User: The target is a PepSY domain-containing protein from the Rhizobium/Agrobacterium group, and the starting design is a 93-residue minibinder.

Target sequence: MQASILPAILALSLAQPAAARADDNDEDTHEAIRAAVDRGEAKPLAELRRIVLKRFTGEIVSVKLDREKKQLIYEFRVLRGDGHVLEVEVQAATGEILEIENE

Starting design: SEEEELQDIVFAIREAFYLKREMEGMSPEERKKKIDQYRKYLFGDETENADLFEKIANMDISDEEVEEFAKELQENPEEFVEKFLKKVEEESQ

Predicted complex (target, then binder):
């Protein structure tokens, strides 16, 4: 099996951890996300990450949380083995993949 | 699978290293609150990797060591994880 993690990890732009990219206001937003997970209104990030990596081979190099009309959407960027980046939008509550875009 | 399990462990370790850097200068009470928030946010009610995350976040590791470990994790994840998990296990005794 190809260990795609190794080549993708070398990209220095991957330094930012997923948690830091969730939003700009870390204390209140982390509490809101924690509360949403407690209420079943969002899946934990580890689970959403697995959903993405089961569908797309590569390494997640960034994660961004977006809130629109009280819907939580995660934007994952997946660096694929061919060097291209795939942007995957996932509904936080369900794990449903809403949009896939090549960059 | 073994690759999926490795990916889960790498994620937990990497997030713990990042959080340790963020917690620099925080009081023990502030650190505990931050760790509890991140644990739920990242893992929900999962236990195994959440416990690993929490143990690492509480380890007495300098910023310089964290940076070196993060580099080793990136370069050789399977070998690093095997070695590092033994260190975590020893320090939780």
């Amino acid at each position: 099996m190809q260990a795609s993690i190794l080549p993708a990890i070398l990209a220095l732009s991957l330094a930012q951890p997923a948690a830091a990219r969730a939003d700009d206001n870390d204390e209140d937003t982390h509490e809101a996300i924690r509360a949403a997970v407690d209420r079943g209104e969002a899946k934990p990030l580890a689970e959403l990450r697995r959903i993405v990596l089961k569908r797309f081979t590569g390494e997640i190099v960034s994660v961004k949380l977006d809130r629109e009309k009280k819907q939580l959407i995660y934007e994952f960027r997946v660096l694929r083995g061919d060097g291209h980046v795939l942007e995957v939008e996932v509904q936080a509550a369900t794990g449903e993949i809403l949009e896939i875009e090549n960059e | 699978s073994e690759e999926e399990e490795l990916q889960d462990i790498v994620f937990a370790i990497r997030e713990a290293f990042y959080l340790k850097r963020e917690m620099e200068g925080m009081s023990p009470e502030e650190r505990k609150k931050k760790i509890d928030q991140y644990r739920k946010y990242l893992f929900g009610d999962e236990t195994e990797n959440a416990d690993l995350f929490e143990k690492i976040a509480n380890m007495d590791i300098s910023d310089e060591e964290v940076e070196e470990f993060a580099k080793e994790l990136q370069e050789n994840p399977e070998e690093f994880v095997e070695k590092f998990l033994k260190k975590v296990e020893e320090e939780s005794q």

How does the design sit on the target?

Reply: Every structure and outcome here comes from a structure prediction model, with no binding measured.

The binder uses its first two helices. On the first, Phe11 rests against the target's Leu45, Ala46 and Arg49, Gln7 makes a backbone hydrogen bond to Arg49, and Asp8 forms a salt bridge with Arg50. On the second, Lys33, Lys34 and Gln37 meet the target's Glu27, Lys40 pairs with its Asp38, and the stretch from Tyr41 to Phe43 runs along its Leu45 and Ala46. In the following loop, the binder's Glu46 also pairs with Arg50.

User: What does Y41D do in the second helix?

Reply: This mutant is far less likely to bind, by the model. Tyr41 lies against the target's Ile33 and shares a backbone hydrogen bond with its Leu45. With aspartate, the model cannot place the binder reliably. A short, charged side chain probably cannot cover the hydrophobic surface that the ring does.

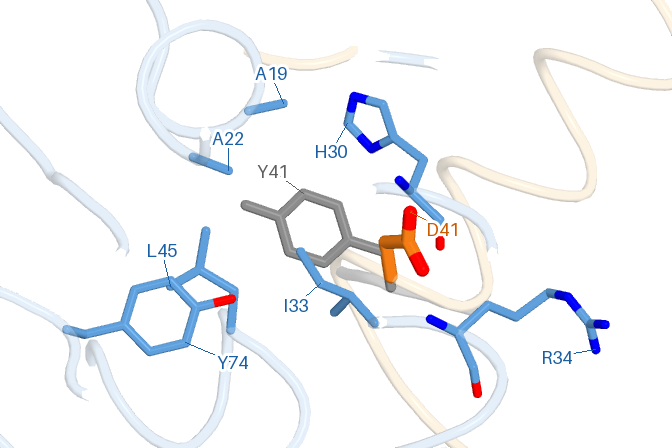
Y41D laid onto the earlier design's pose, with the old side chain gray, the new one orange, and target residues including Ile33, Leu45 and Tyr74 blue. Here and below, any dashes link polar atoms that lie close in one sampled model; the description keeps to bonds found in a majority of the models.

User: And E15Y, in the first helix?

Reply: It is a much poorer predicted binder than the starting design. Glu15 hydrogen-bonds to the backbone of the target's Ala18, whereas the mutant has no dependable binding position. Losing that bond or adding a bulky ring could be responsible.

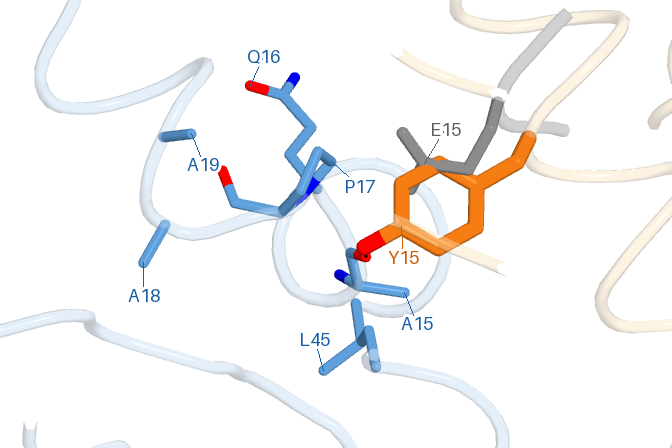
E15Y with the target's Pro17, Ala18 and Ala19.

User: What about L42W, in the second helix?

Reply: By the model, binding becomes far less likely, so the starting design stays. Leu42 nestles against the target's Leu45, and its backbone hydrogen-bonds to those of Leu45 and Ala46. With tryptophan, the whole arrangement is uncertain. Backbone pairing requires a close approach, which the larger side chain may obstruct.

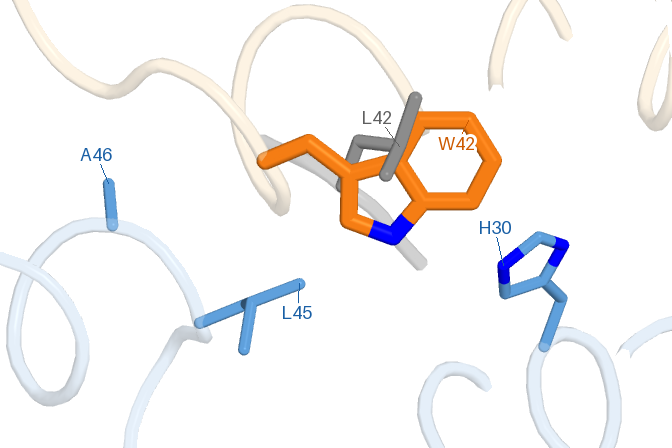
L42W with the target's His30, Leu45 and Ala46.

User: How does the loop substitution E46M fare?

Reply: It gives a far poorer predicted binder. Glu46 loses its salt bridge with the target's Arg50, and methionine settles against Ala46 and Glu47 instead. The binder shifts, bringing its Tyr41 onto the target's Arg34 and taking its Lys40 off Val37. The new packing seems a poor exchange for the charge pair.

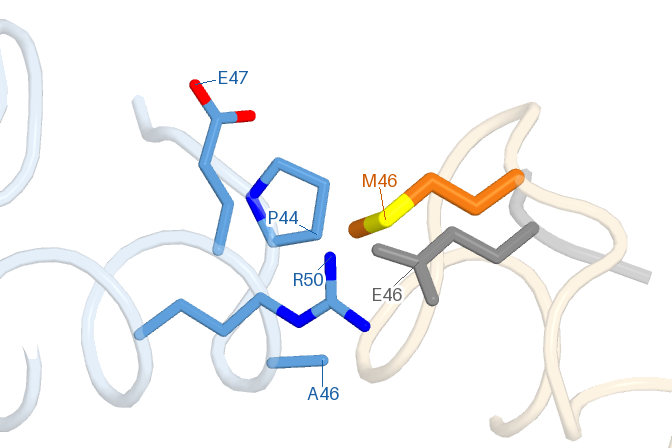
E46M with the target's Ala46, Glu47 and Arg50.

User: What happens with E22K, in the first helix?

Reply: The mutant is more likely to bind, by the model, and becomes the best design so far. Glu22 has no consistent target contact, but lysine forms a salt bridge with the target's Glu27. The binder repositions, so its Tyr41 hydrogen-bonds to the target's Asp23, although its Glu46 comes close to the similarly charged Glu47. A positive charge plausibly suits this acidic stretch of the target. E22K is carried forward.

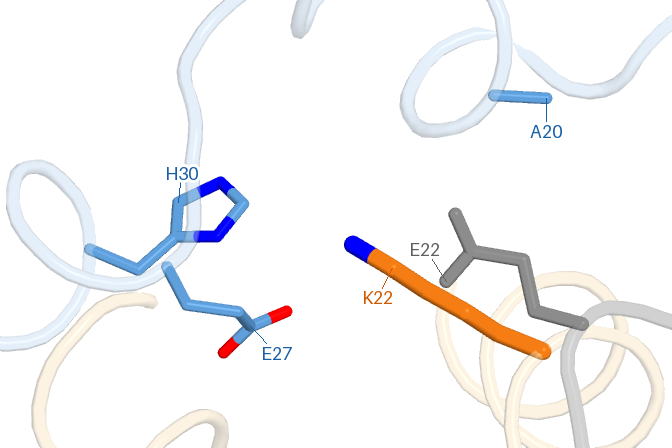
E22K with the target's Ala20, Glu27 and His30.

User: What does N49L add, in the third helix?

Reply: Predicted binding is about unchanged, and the substitution is not kept. Asn49 has no lasting partner on the target, and leucine only grazes its Arg50. The binder's Glu46 no longer sits close to the target's Glu47, but that brings no evident benefit.

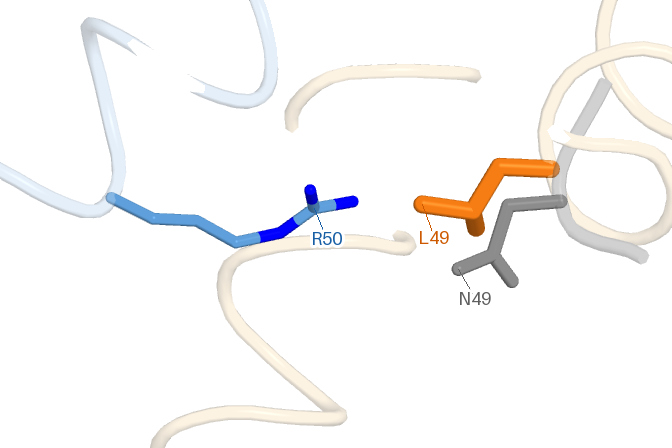
N49L with the target's Arg50.

User: Back at position 15, what about E15K?

Reply: This is a poorer predicted binder than the best design so far. Glu15 now merely brushes the target's Ala19, and lysine finds no regular contact, while the binder's Asp8 gains a salt bridge with the target's Arg49. These contacts do not explain the decline.

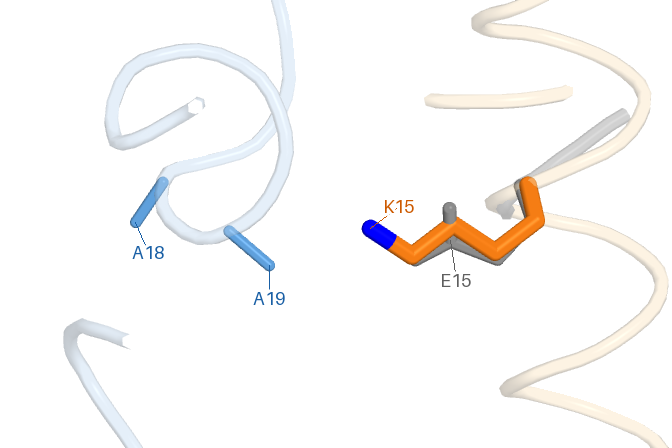
E15K with the target's Ala18 and Ala19.

User: How does F43M do, in the second helix?

Reply: The model makes it far less likely to bind. Phe43 presses against the target's Ala46, while methionine only skims Pro44 and Ala46. As the binder moves, its Gln37 loses a hydrogen bond to the target's Glu31, and its Lys40 stops packing against Arg34 and Val37. The rigid ring may brace the helix in a way a flexible chain cannot.

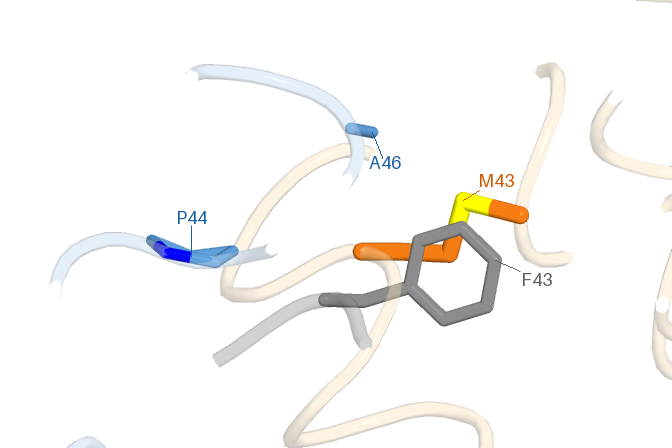
F43M with the target's Pro44 and Ala46.

User: And F43L at the same position?

Reply: It too is a much poorer predicted binder. Leucine trades the ring's packing for glancing contact with the target's Pro44 and Ala46. The binder shifts, losing hydrogen bonds from its Gln37 to Glu31 and its Tyr41 to Asp23, along with its Lys40 packing against Arg34. Being hydrophobic is apparently not enough here.

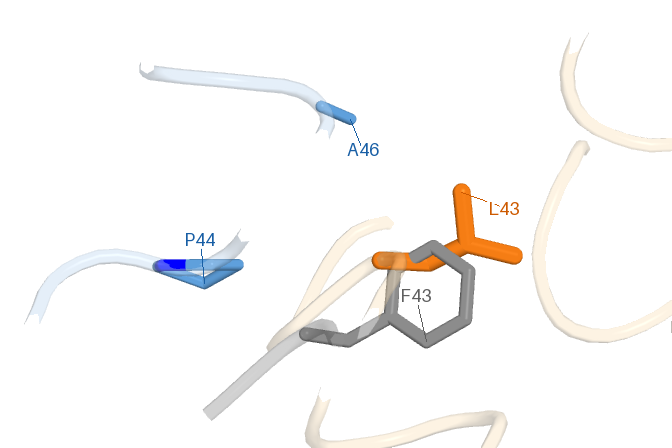
F43L with the target's Pro44 and Ala46.

User: What does Q37F do, earlier in that helix?

Reply: It leaves the design far less likely to bind, by the model. Gln37 hydrogen-bonds to the target's Glu31 and leans on Arg34. Phenylalanine lies against His30 and Arg34 but cannot make that bond. In the altered pose, the binder's Tyr41 loses its bond to the target's Asp23 and its packing with His30 and Leu45. The amide probably helps align the helix.

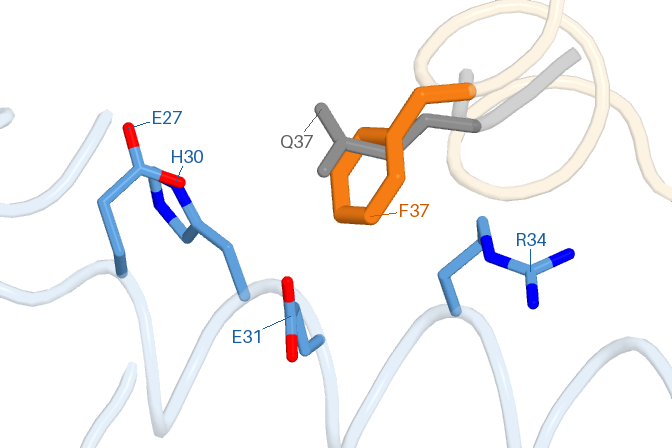
Q37F with the target's Glu27, His30, Glu31 and Arg34.

User: What about K40I, also in the second helix?

Reply: This mutant is a better predicted binder, so the best design so far now carries E22K and K40I. Lys40 lies across the target's Arg34, Val37 and Asp38, with a salt bridge to Asp38. Isoleucine covers the same residues without the charge, suggesting that a compact hydrophobic fit matters more here.

The pose also adjusts. The binder's Asp8 stops packing against the target's Arg50, its Tyr41 releases Asp23, and its Glu46 moves away from Glu47, so the benefit may not be purely local.

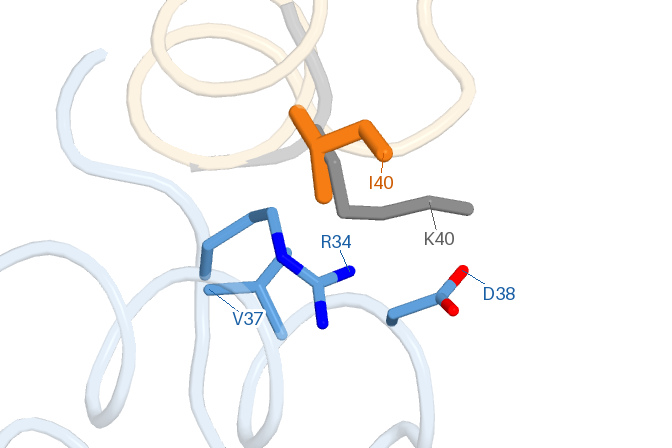
K40I with the target's Arg34, Val37 and Asp38.

User: How does nearby Y38S compare?

Reply: It is about as likely to bind, by the model, and is not adopted. Tyr38 rests on the target's His30, whereas serine makes no persistent contact. The binder's Tyr41 also loses its packing against the target's Leu45. Both contacts appear dispensable in this design.

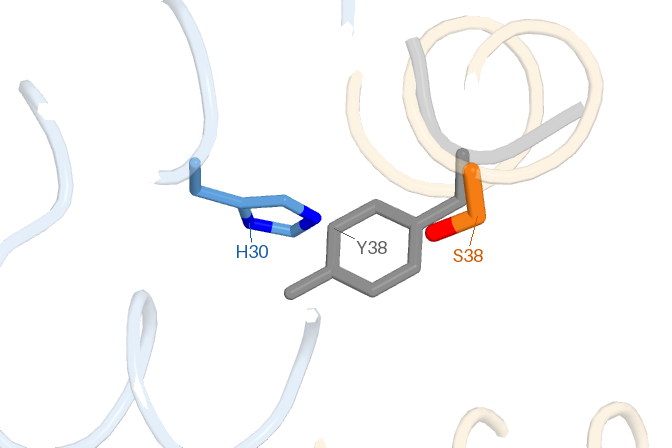
Y38S with the target's His30.

User: What happens with F11Q, in the first helix?

Reply: The result is a far poorer predicted binder. Phe11 spans the target's Leu45, Ala46 and Arg49. Glutamine touches and hydrogen-bonds to Arg49 but leaves the other two. The binder shifts, and its Leu42 loses the backbone bond with Leu45. A new polar contact apparently cannot replace the ring's cover of this hydrophobic patch.

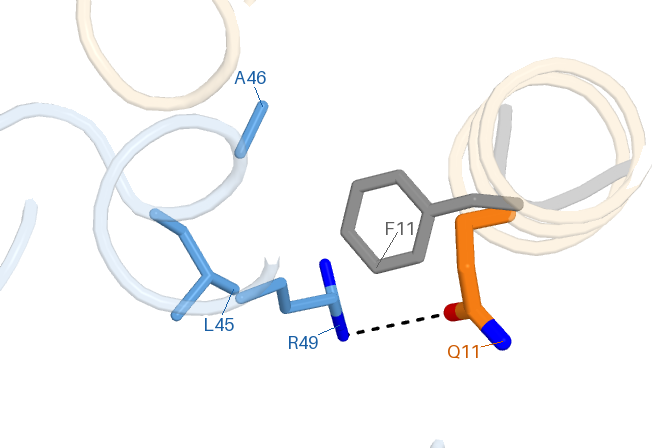
F11Q with the target's Leu45, Ala46 and Arg49.

User: And Q74R, in the fourth helix?

Reply: The model finds binding about equally likely, so glutamine stays. Gln74 lightly touches the target's Ile5, Ala8 and Leu12, and arginine makes similarly faint contact with Gln16. The pose changes and the binder's Lys22 gains a salt bridge with the target's Asp24, without a net advantage.

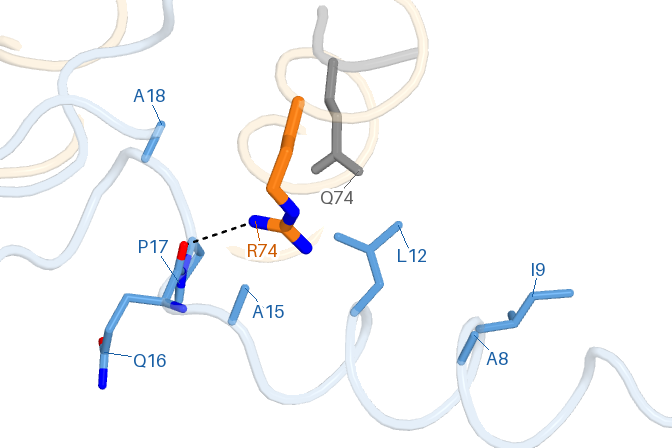
Q74R with target residues including Ala8, Leu12 and Gln16.

User: What does F43L do now that Ile40 is present?

Reply: Once again, the mutant is far less likely to bind, by the model. Where phenylalanine sits against the target's Ala46, leucine scarcely reaches it or Pro44. The binder moves, and its Ile40 loses contact with the target's Asp38. Seeing this in both backgrounds strengthens the case that the ring's shape matters.

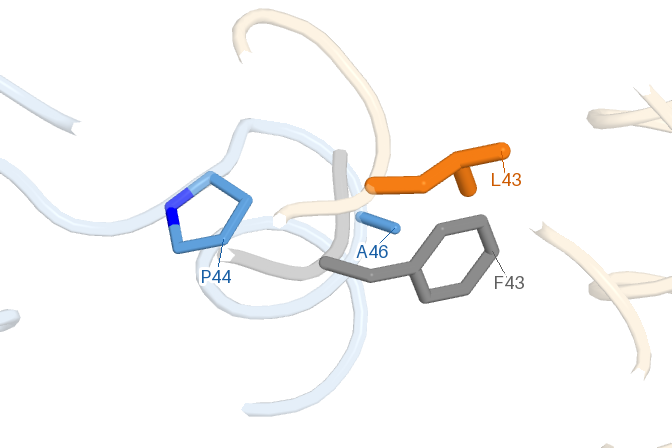
F43L with Pro44 and Ala46 of the target.

User: How about Q74W?

Reply: It is a comparable predicted binder to the best design so far, and is not retained. Tryptophan replaces glutamine's faint contacts with packing against the target's Leu10, Leu14 and Ala15, in a shifted pose. Together with Q74R, this suggests that touching the target's N-terminal segment from here contributes little.

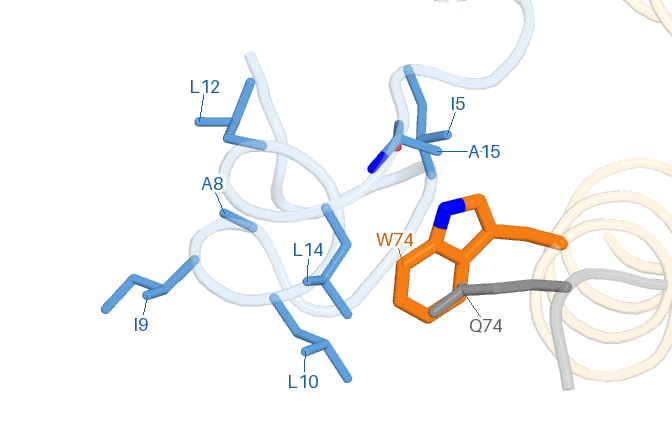
Q74W with target residues including Leu10, Leu14 and Ala15.

User: What does I40W do?

Reply: It makes a much poorer predicted binder. Tryptophan keeps isoleucine's contacts with the target's Val37 and Asp38 and adds a hydrogen bond to Asp38, but loses Arg34. The binder shifts, and its Gln37 comes off the target's His30. Since lysine and isoleucine both fare better, the large ring probably fits this site badly.

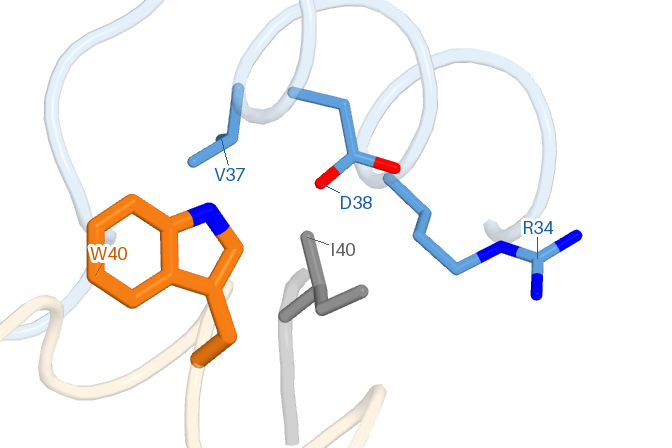
I40W with the target's Arg34, Val37 and Asp38.

User: And Y38F?

Reply: Predicted binding stays about level, and tyrosine is kept. Phenylalanine rests on the target's His30 as tyrosine does, though the pose moves. With serine also tolerated, neither the hydroxyl nor the ring seems essential.

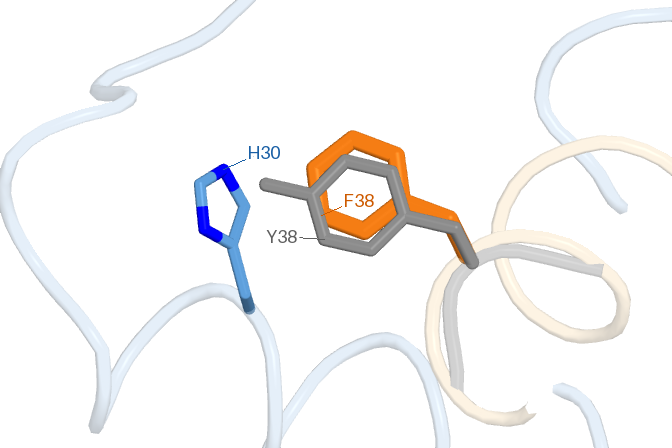
Y38F with the target's His30.

User: Which design is best overall?

Reply: The one carrying E22K and K40I. It is far more likely to bind than the starting design, by the model, and its interface is confidently predicted.

Final design: SEEEELQDIVFAIREAFYLKRKMEGMSPEERKKKIDQYRIYLFGDETENADLFEKIANMDISDEEVEEFAKELQENPEEFVEKFLKKVEEESQ

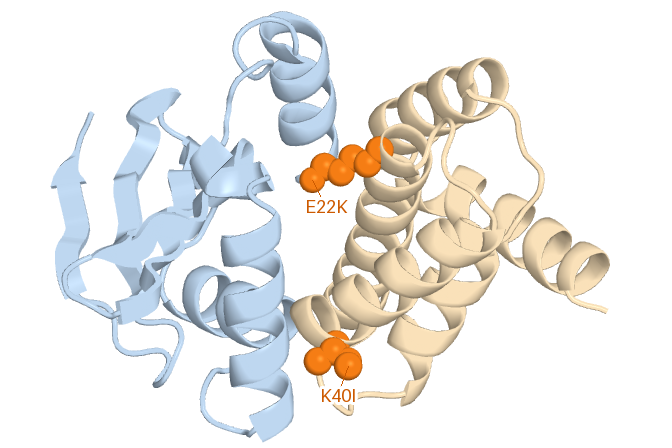
The whole final complex, with the target pale blue, the binder pale orange, and the side chains changed by E22K and K40I as orange spheres.

User: So what does this target want from a binder?

Reply: The predictions favor a close fit around the target's Leu45 and Ala46, with aromatic rings at binder positions 11 and 43 and backbone pairing through Tyr41 and Leu42. In the final design, Tyr41 also lies against the target's Ile33, Leu45 and Tyr74. At binder position 40, they favor a compact hydrophobic side chain facing Arg34, Val37 and Asp38.

Around that core, they favor complementary polar groups: the binder's Asp8 and Glu46 against the target's Arg50, its Lys34 against Glu27, and its Gln37 bonding to Glu27 and Glu31. Lysine is preferred to glutamate at position 22, although its salt bridge is not among the final contacts. Glutamate does best of the residues tried at 15, for unclear reasons, while positions 38 and 74 tolerate the substitutions tried.

By the model, the things to avoid are tryptophan at 40 or 42, giving up the rings at 11, 41 or 43, and exchanging the polar contacts at 37 or 46 for hydrophobic packing.